The binder covers a patch of strands and loops on a Rieske [2Fe-2S] domain-containing protein from Paenibacillus. This surface mixes exposed aliphatic and aromatic side chains with charged groups and backbone available for hydrogen bonding.

Target sequence: MVWNLVAREGEIAPGKAKLVQVDNKQIGIFYEGNKYYAILNICPHFHAEICKGHVTGTLICHSFEEYEMRHDELVLRCPWHHWEFAMDSGKAVIPSIKQRLKIYEVKVEDGNVFVAV

The starting design, a 65-residue minibinder: GPETLEQKHLKVYEKIKGMPEKEKIDFAYEFLNSPMPKKSKSPPPNEETATKFVDLLESIAAANQ

The predicted pose of the binder on its target:
Amino acid sequence: MVWNLVAREGEIAPGKAKLVQVDNKQIGIFYEGNKYYAILNICPHFHAEICKGHVTGTLICHSFEEYEMRHDELVLRCPWHHWEFAMDSGKAVIPSIKQRLKIYEVKVEDGNVFVAV
Amino acid sequence: GPETLEQKHLKVYEKIKGMPEKEKIDFAYEFLNSPMPKKSKSPPPNEETATKFVDLLESIAAANQ
């Protein structure tokens, strides 16, 4: 596991990942809700570029008649087949989907953003 | 057996599949603001919530292919 410099702090705006190449991997670096996320740019379903997908809050369904929008838990939506994954764990939102995103550890040190690969 | 939450959502999706995106969102907004009893203390539905509801329906449909 090696720390890789991928961005300067403040370089990445919310809403659009910075795509970086680390060895043979393309990794999307997101800045959302004052937190960094690093995600392998491959959807586990059909290998779409997941990091070009949409970042949203989570819609919680309490019952068929009751829905609540939460922004303290972010998801990344695949642009091809609309599978959604938690950005912090990589787990799919729908429990029957067992495939996960690959998530990498991120740290900020001396104004620089590093990803452990 | 009793109809599951997922089955109920699939029926809603069948009503809107094939519509233009704006029409799906308009439908979702009306659905979320229906006069059905509400027990949640969440904020009133808005465009973001309506868009996300359409996303939920599409995700459930895709998972059931």

The binder's first two helices meet the target's Phe64 and Tyr67, while its third runs from the target's Met69 and Leu59 past Arg77 and His82 to Ile94 and Ile97. All structures and outcomes here are predictions from a model, untested by experiment. Each variant is made from the running best and compared with it. Substituted residues always belong to the binder, and the partners they touch to the target.

The first variant combines Leu5→Phe, Lys8→Asn, Glu48→Asp and Ala63→Arg. Leu5 lies against the target's Cys61 and Phe64, Lys8 against Phe64 and Ala63 against Ile97, while Glu48 touches Met69 and hydrogen-bonds to His71. The result is a large predicted loss. The model cannot place this binder reliably, and no single substitution can be blamed.

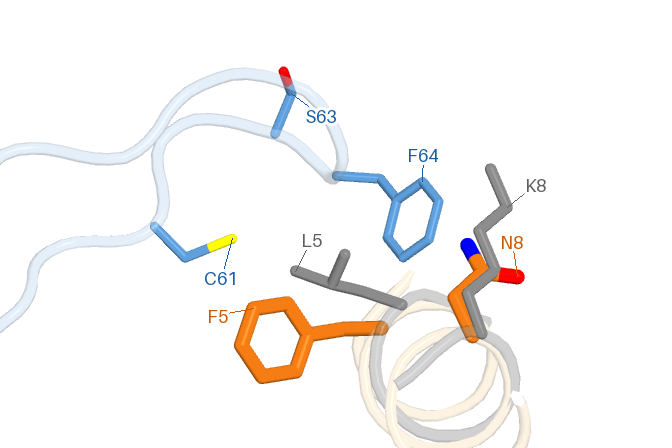
Leu5→Phe and Lys8→Asn, overlaid on the earlier pose near the target's Cys61, Ser63 and Phe64, with old side chains gray, new ones orange and target residues blue. Throughout, dashed lines are the polar contacts of just the one model drawn; only those that persist from model to model count as bonds in the text.

Glu48→Asp appears again with Phe31→Gln, Leu32→Ile and Phe53→Pro. The three original hydrophobic residues all touch the target's Tyr67, with Phe31 also reaching Phe64 and Phe53 reaching Leu59. The set is computed to be strongly unfavorable, and its pose is uncertain. Removing two aromatic rings and putting proline inside a helix could each contribute.

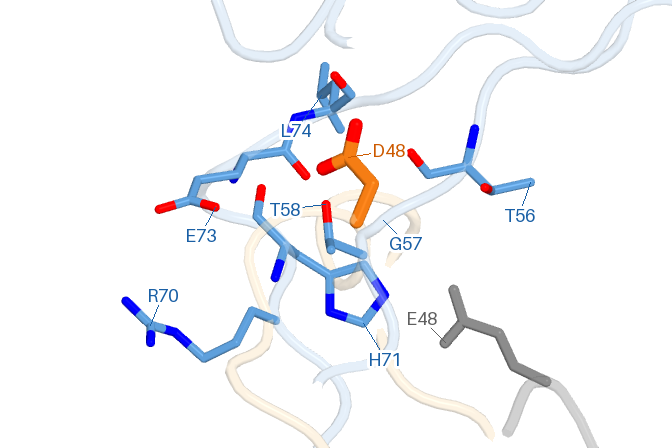
Glu48→Asp, overlaid on the earlier pose near the target's Thr56, Arg70 and His71.

Pro37→Val alters a loop residue with no lasting target contact, and Glu48→Gln neutralizes the side chain beside Met69 and His71. The pair is predicted to destabilize the complex. Again no dependable pose emerges to explain the result, and the starting design remains the running best.

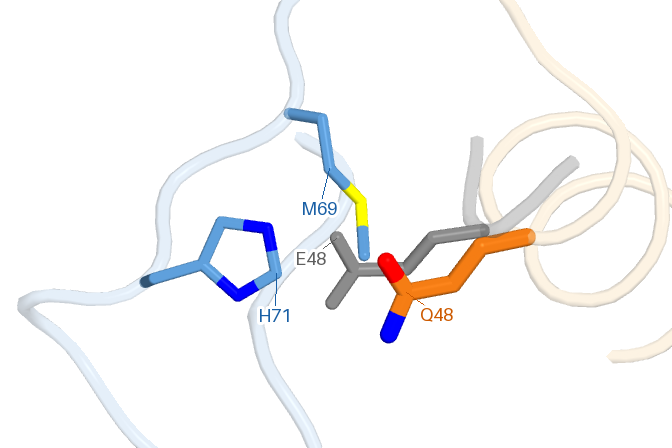
Glu48→Gln with the target's Met69 and His71.

Ser59→Gly removes a third-helix hydroxyl that hydrogen-bonds to the backbone of the target's His82. This is computed to be favorable and becomes the running best. Glycine only grazes Trp83, Ile94 and Ile97, while the binder's Asp55 gains a hydrogen bond to His82. Although glycine usually weakens a helix, having no side chain here may let the helix settle more comfortably against the target.

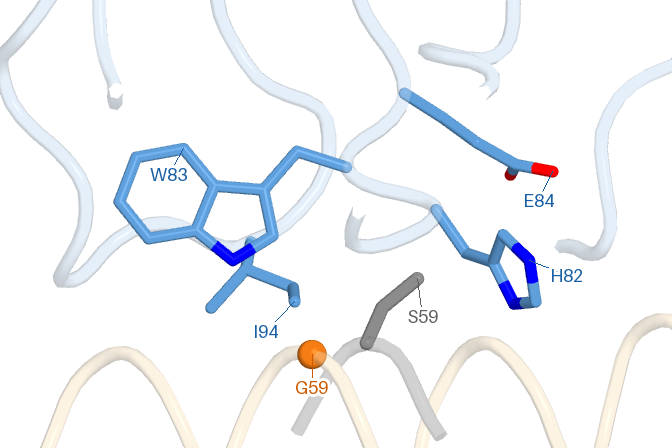
Ser59→Gly with the target's His82, Trp83, Glu84 and Ile94.

Thr49→Ile and Asp55→Tyr both fall on the third helix. Thr49 touches the target's Met69; Asp55 forms a salt bridge with Arg77 and bonds to His82, but sits near the like-charged Glu84. The pair brings a predicted gain and is carried forward. Ile49 keeps the Met69 contact, and Tyr55 rests against Arg77 and His82. Better nonpolar packing and relief from Glu84 plausibly outweigh the lost salt bridge, though the credit cannot be divided.

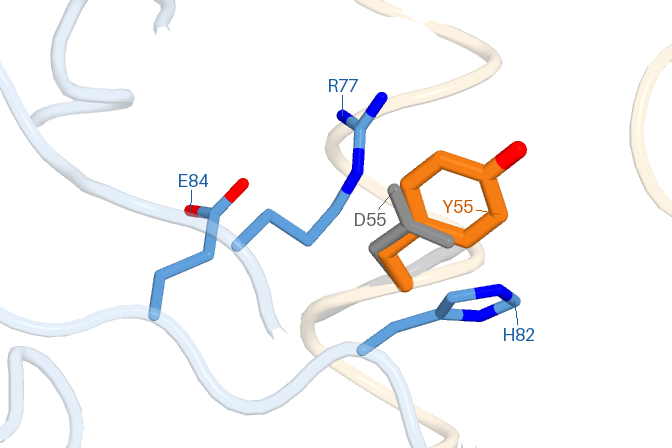
Asp55→Tyr with the target's Arg77, His82 and Glu84.

Phe31→Gly strips from the second helix a ring that at this stage touches only the target's Phe64. The effect is computed to be about neutral, and Phe31 stays. Glycine makes no persistent contact, and the binder's Leu5 leaves Cys61. The ring seems to add little in this setting, perhaps because the first helix also covers Phe64.

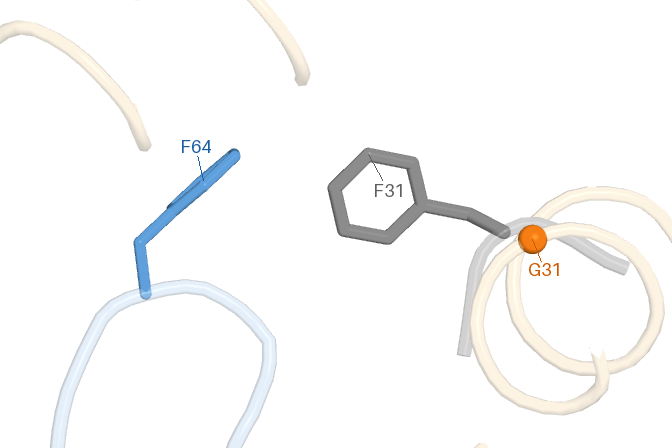
Phe31→Gly with the target's Phe64.

Ile60→Pro changes a residue late in the third helix that leans on the target's Ile94. It is predicted to destabilize the complex and is set aside. Proline still reaches Ile94, but the binder's Ala63 loses Ile97 and its Leu5 loses Cys61. Lacking an amide hydrogen, proline probably distorts the end of the helix.

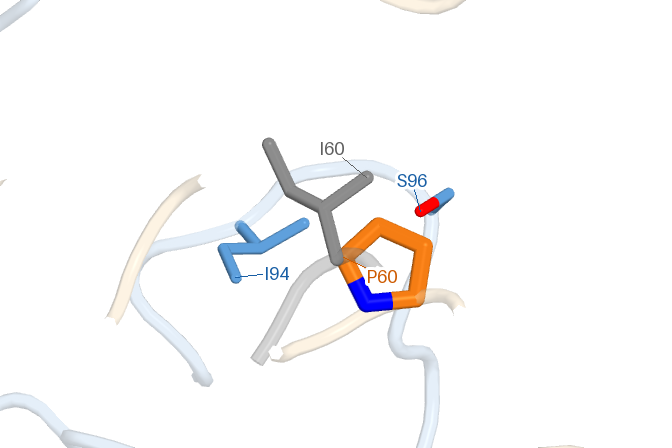
Ile60→Pro with the target's Ile94 and Ser96.

Met19→Leu, Pro35→Lys, Pro37→Lys and Leu56→Ile arrive together. Of the original residues, only Leu56 has a regular partner, the target's Ile94. The combination is predicted to stabilize the complex, and all four are kept. Lys35 forms a salt bridge with Glu65 and lies along Tyr67, Ile56 contacts the target's Leu59, and Leu19 and Lys37 have no stable partners. Elsewhere the binder's Glu6 gains a hydrogen bond to the Ser96 backbone, while its Glu48 releases Met69 and His71. The new charge pair is an appealing explanation, but it is not isolated.

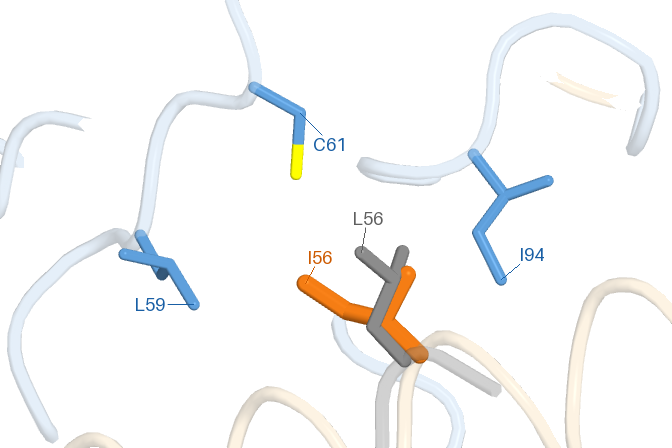
Leu56→Ile with the target's Leu59, Cys61 and Ile94.

Lys8→Val shortens a side chain lying on the target's Phe64, and Gly59→Ile adds one where the binder just brushes Trp83, Ile94 and Ile97. A large predicted loss follows. Val8 retains Phe64 and Ile59 presses on Trp83 and Ile94, but the binder's Ile49 loses the target's Leu59. Bulk at position 59 may prop the helix away, although valine, a poor helix former, could share the blame.

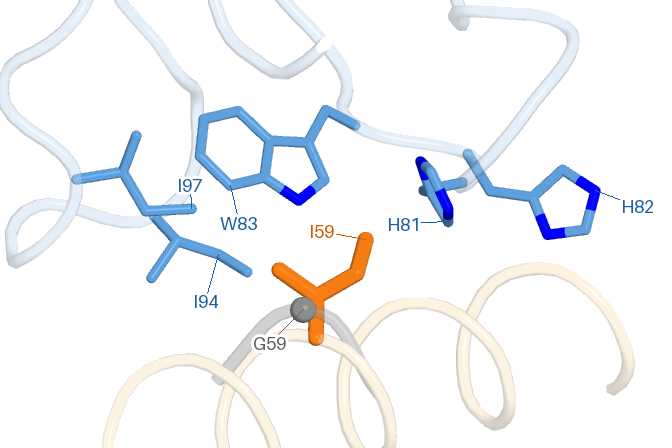
Gly59→Ile with the target's His82, Trp83, Ile94 and Ile97.

Tyr55→Arg exchanges the ring resting on the target's Arg77 and His82 for a positive side chain. On its own, this is computed to be strongly unfavorable. Arginine touches the same two residues, and new hydrogen bonds form farther along the helix, but the binder's Glu6, Glu48 and Ile49 lose contacts with the Ser96 backbone, Thr56 and Leu59, respectively. A positive charge beside Arg77, in place of a flat ring, probably unsettles the fit.

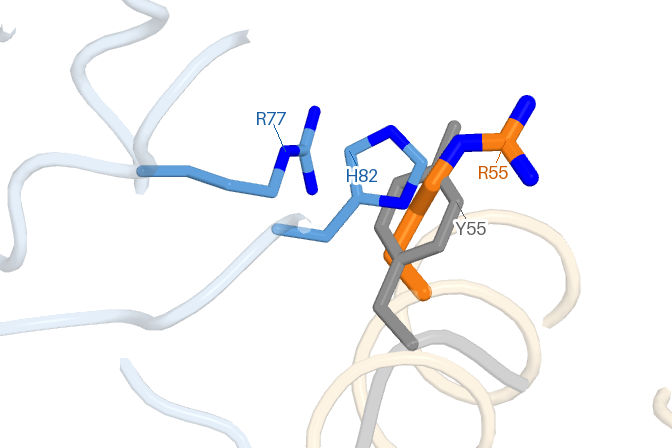
Tyr55→Arg with the target's Arg77 and His82.

Glu6→Met replaces a first-helix carboxylate that hydrogen-bonds to both the backbone and the side chain of the target's Ser96. The change is computed to be unfavorable. Methionine merely skims Ser96, and the binder's Leu5 and His9 lose Ser63 and Cys61. The polar tether likely helps position the whole first helix.

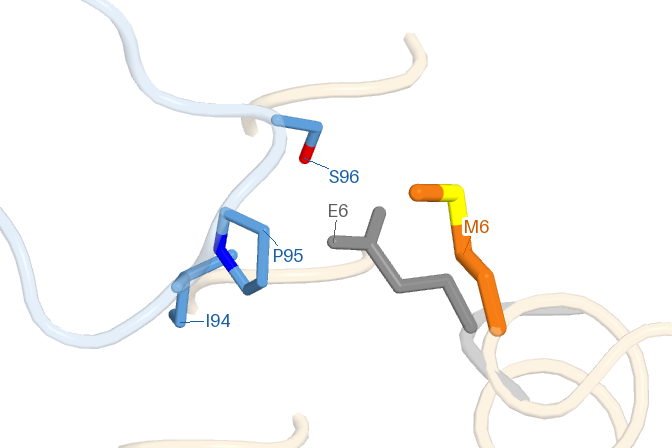
Glu6→Met with the target's Ile94, Pro95 and Ser96.

Another variant joins Leu32→Trp, Ile49→Met, Ile56→His and Gly59→Trp. Leu32 touches the target's Tyr67, both isoleucines touch its Leu59, Ile49 also meets Met69, and Gly59 sits lightly by Trp83. The set is predicted to destabilize the complex greatly. Trp59 spreads over His82, Trp83, Glu84, Val93 and Ile94, and Trp32 and His56 touch Leu59, but Met49 loses that leucine and the binder's Glu6 loses the Ser96 backbone. Crowding at position 59 would fit the earlier results, without being separable here.

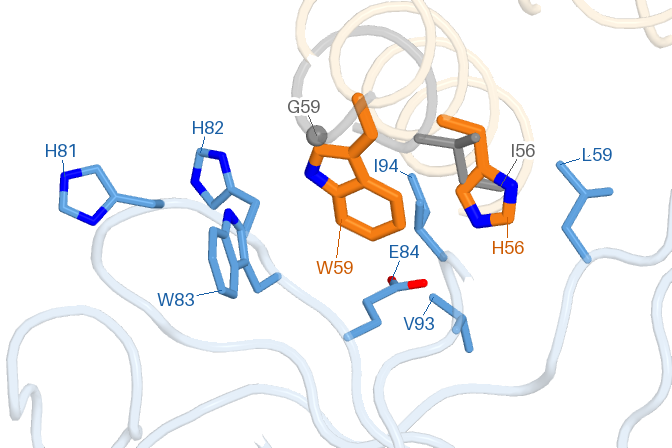
Gly59→Trp and Ile56→His with the target's Leu59, His82, Trp83 and Ile94.

Pro43→Thr lies in the loop before the third helix, where the proline has no consistent target contact. It yields a predicted gain and enters the running best. Thr43 makes a backbone-to-backbone hydrogen bond with the target's Tyr67, bonds to the Met69 backbone and packs against Glu68 and Met69. The binder's Ser42 also bonds to the Tyr67 backbone. Replacing proline supplies an amide hydrogen and a hydroxyl, which probably lets the loop pair with this strand's edge.

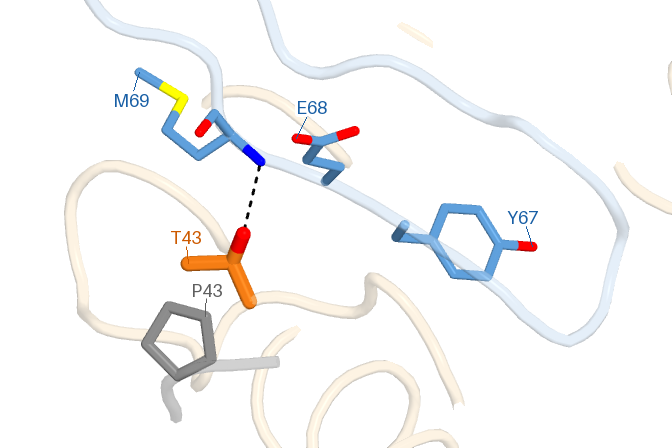
Pro43→Thr with the target's Tyr67, Glu68 and Met69.

Lys37→Asn, at a loop position without a fixed partner, accompanies Lys52→Tyr. Lys52 lies across the target's Thr56, Leu59 and Met69, bonds to the Gly57 backbone and forms a salt bridge with Glu84, despite the nearby Arg77. The pair is computed to be unfavorable. Tyr52 bonds to Thr56 and touches Met69 and Arg77, but gives up Gly57, Leu59 and Glu84. Since Asn37 also lacks a partner, losing the lysine's varied contacts at 52 is the likelier cause.

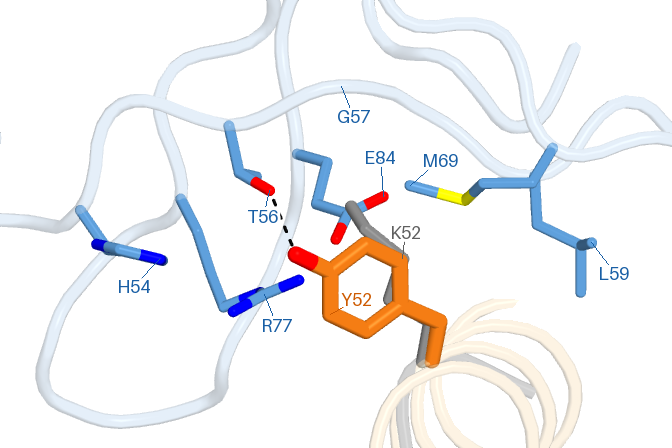
Lys52→Tyr with the target's Thr56, Gly57, Leu59, Met69, Arg77 and Glu84.

Leu32→Pro, Ser42→Leu, Tyr55→Glu and Asn64→Leu span three parts of the binder. Leu32 and Ser42 engage the target's Tyr67, Tyr55 covers Arg77 and His82, and Asn64 just reaches Ser96. The predicted loss is large. Glu55 forms a salt bridge with Arg77 but brings negative charge near Glu84. Pro32 keeps Tyr67 and Leu64 still only grazes Ser96, while the binder's positions 42 and 43 lose their bonds to the Tyr67 backbone. The disturbed loop, the helical proline and the repulsion may all matter.

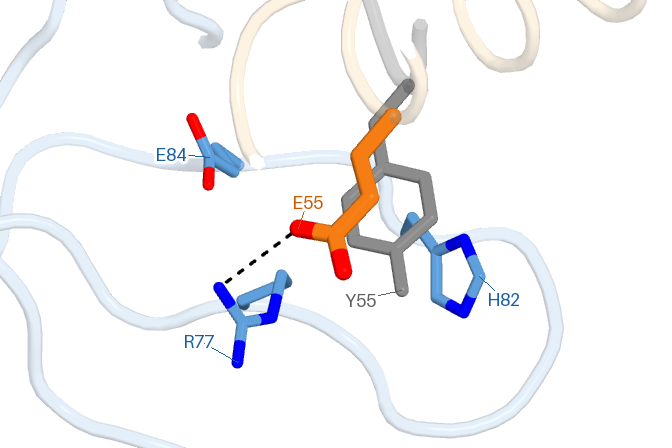
Tyr55→Glu with the target's Arg77, His82 and Glu84.

Ile56→Glu puts a carboxylate where the binder packs against the target's Leu59. This is predicted to destabilize the complex. Glutamate contacts Ile94 instead, the binder's Lys35 loses its salt bridge, and its Glu6 loses the Ser96 backbone. A charge between two aliphatic side chains is presumably costly to shield from water.

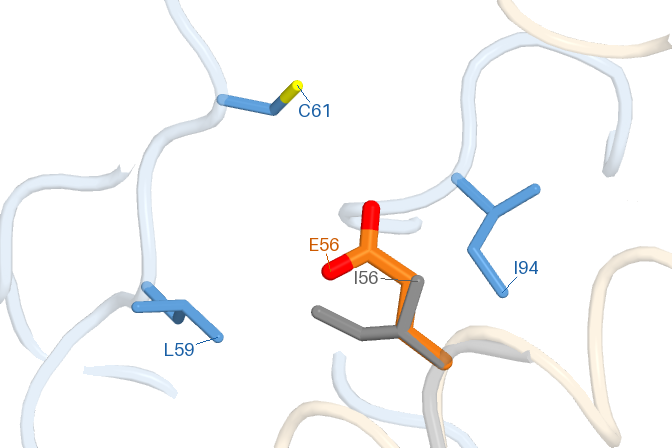
Ile56→Glu with the target's Leu59, Cys61 and Ile94.

Phe31→Arg, Ser40→Tyr, Phe53→Trp and Tyr55→Glu are made together. Phe31 now touches the target's Phe64 and Tyr67, Phe53 its Leu59 and Tyr67, and Tyr55 its Arg77 and His82; Ser40 has no regular partner. The variant is computed to be highly unfavorable. With three aromatic contacts altered and no trustworthy pose, the cause remains open.

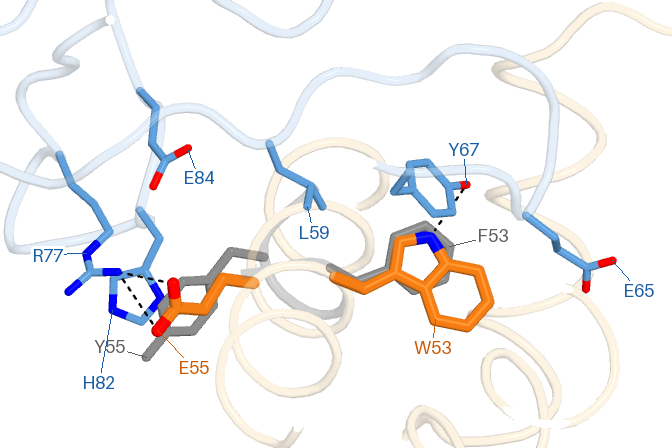
Tyr55→Glu and Phe53→Trp with the target's Leu59, Tyr67, Arg77, His82 and Glu84.

Ile49→Leu moves the branch point of a side chain that touches the target's Leu59 and Met69. The outcome is a predicted loss. Leucine keeps both partners, so its own contacts do not explain this. The binder's Leu5, Phe31 and Lys35 lose their respective links to Cys61, Tyr67 and Glu65, suggesting that a small change of shape shifts the pose.

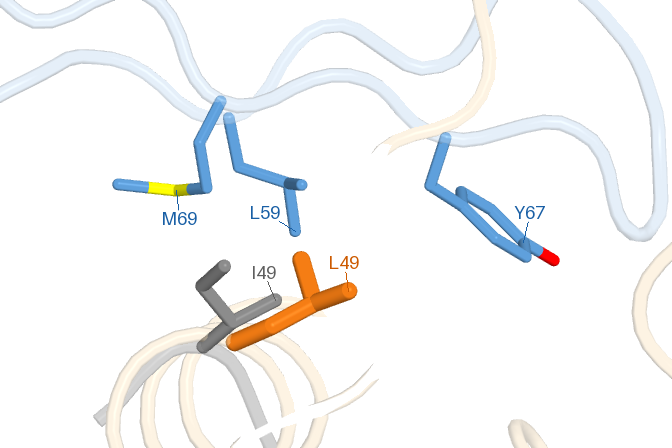
Ile49→Leu with the target's Leu59, Tyr67 and Met69.

Phe31→Met replaces the ring on the target's Phe64 and Tyr67 with a flexible chain. It is computed to be unfavorable. Methionine holds neither partner, the binder's His9 loses its packing on Cys61 and Tyr67, and its Glu6 loses the Ser96 backbone. Glycine was tolerated here when Phe31 touched only Phe64, so the ring's value may depend on the surrounding design.

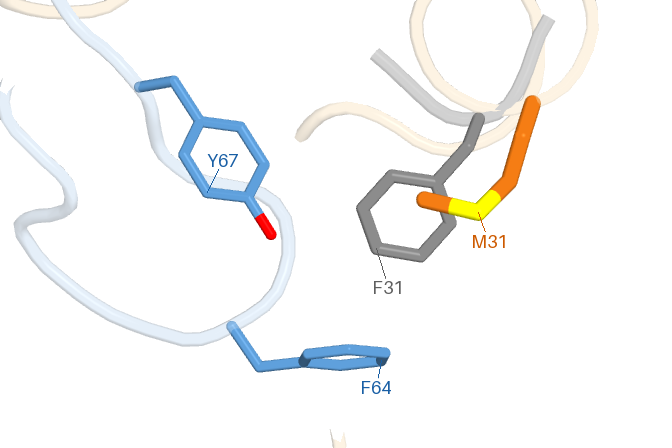
Phe31→Met with the target's Phe64 and Tyr67.

The best design overall carries Met19→Leu, Pro35→Lys, Pro37→Lys, Pro43→Thr, Thr49→Ile, Asp55→Tyr, Leu56→Ile and Ser59→Gly. It shows a large predicted gain over the start, and its interface is modelled with confidence.

Final sequence: GPETLEQKHLKVYEKIKGLPEKEKIDFAYEFLNSKMKKKSKSTPPNEEIATKFVYILEGIAAANQ

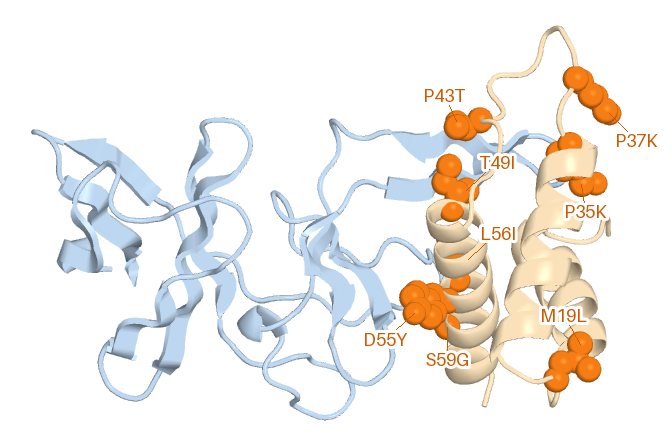
The whole final complex, with the target pale blue, the binder pale orange and side chains that differ from the start shown as orange spheres.

Against this target, the predictions favor a hydrophobic center with well-placed polar contacts around it. The binder's Ile49, Phe53 and Ile56 cover the target's Leu59, with isoleucine preferred to leucine at 49, and its Ile60 meets Ile94. Its Leu5, His9, Phe31 and Leu32 surround the target's Phe64 and Tyr67. Position 55 does best with a neutral aromatic ring against Arg77 and His82, and position 59 with glycine. Around the rim, the predictions favor Glu6 bonding to the target's Ser96 and Thr43 pairing with the strand from Tyr67 to Met69. Lys35 and Lys52 complement the target's Glu65 and Glu84, though neither was varied alone.

The predictions disfavor arginine at binder position 55, glutamate at 56 and proline at 43 or 60. Variants with bulk at 59 or glutamate at 55 also fare badly, though always alongside other substitutions. An added contact or salt bridge appears to help only when the rest of the binder stays well seated.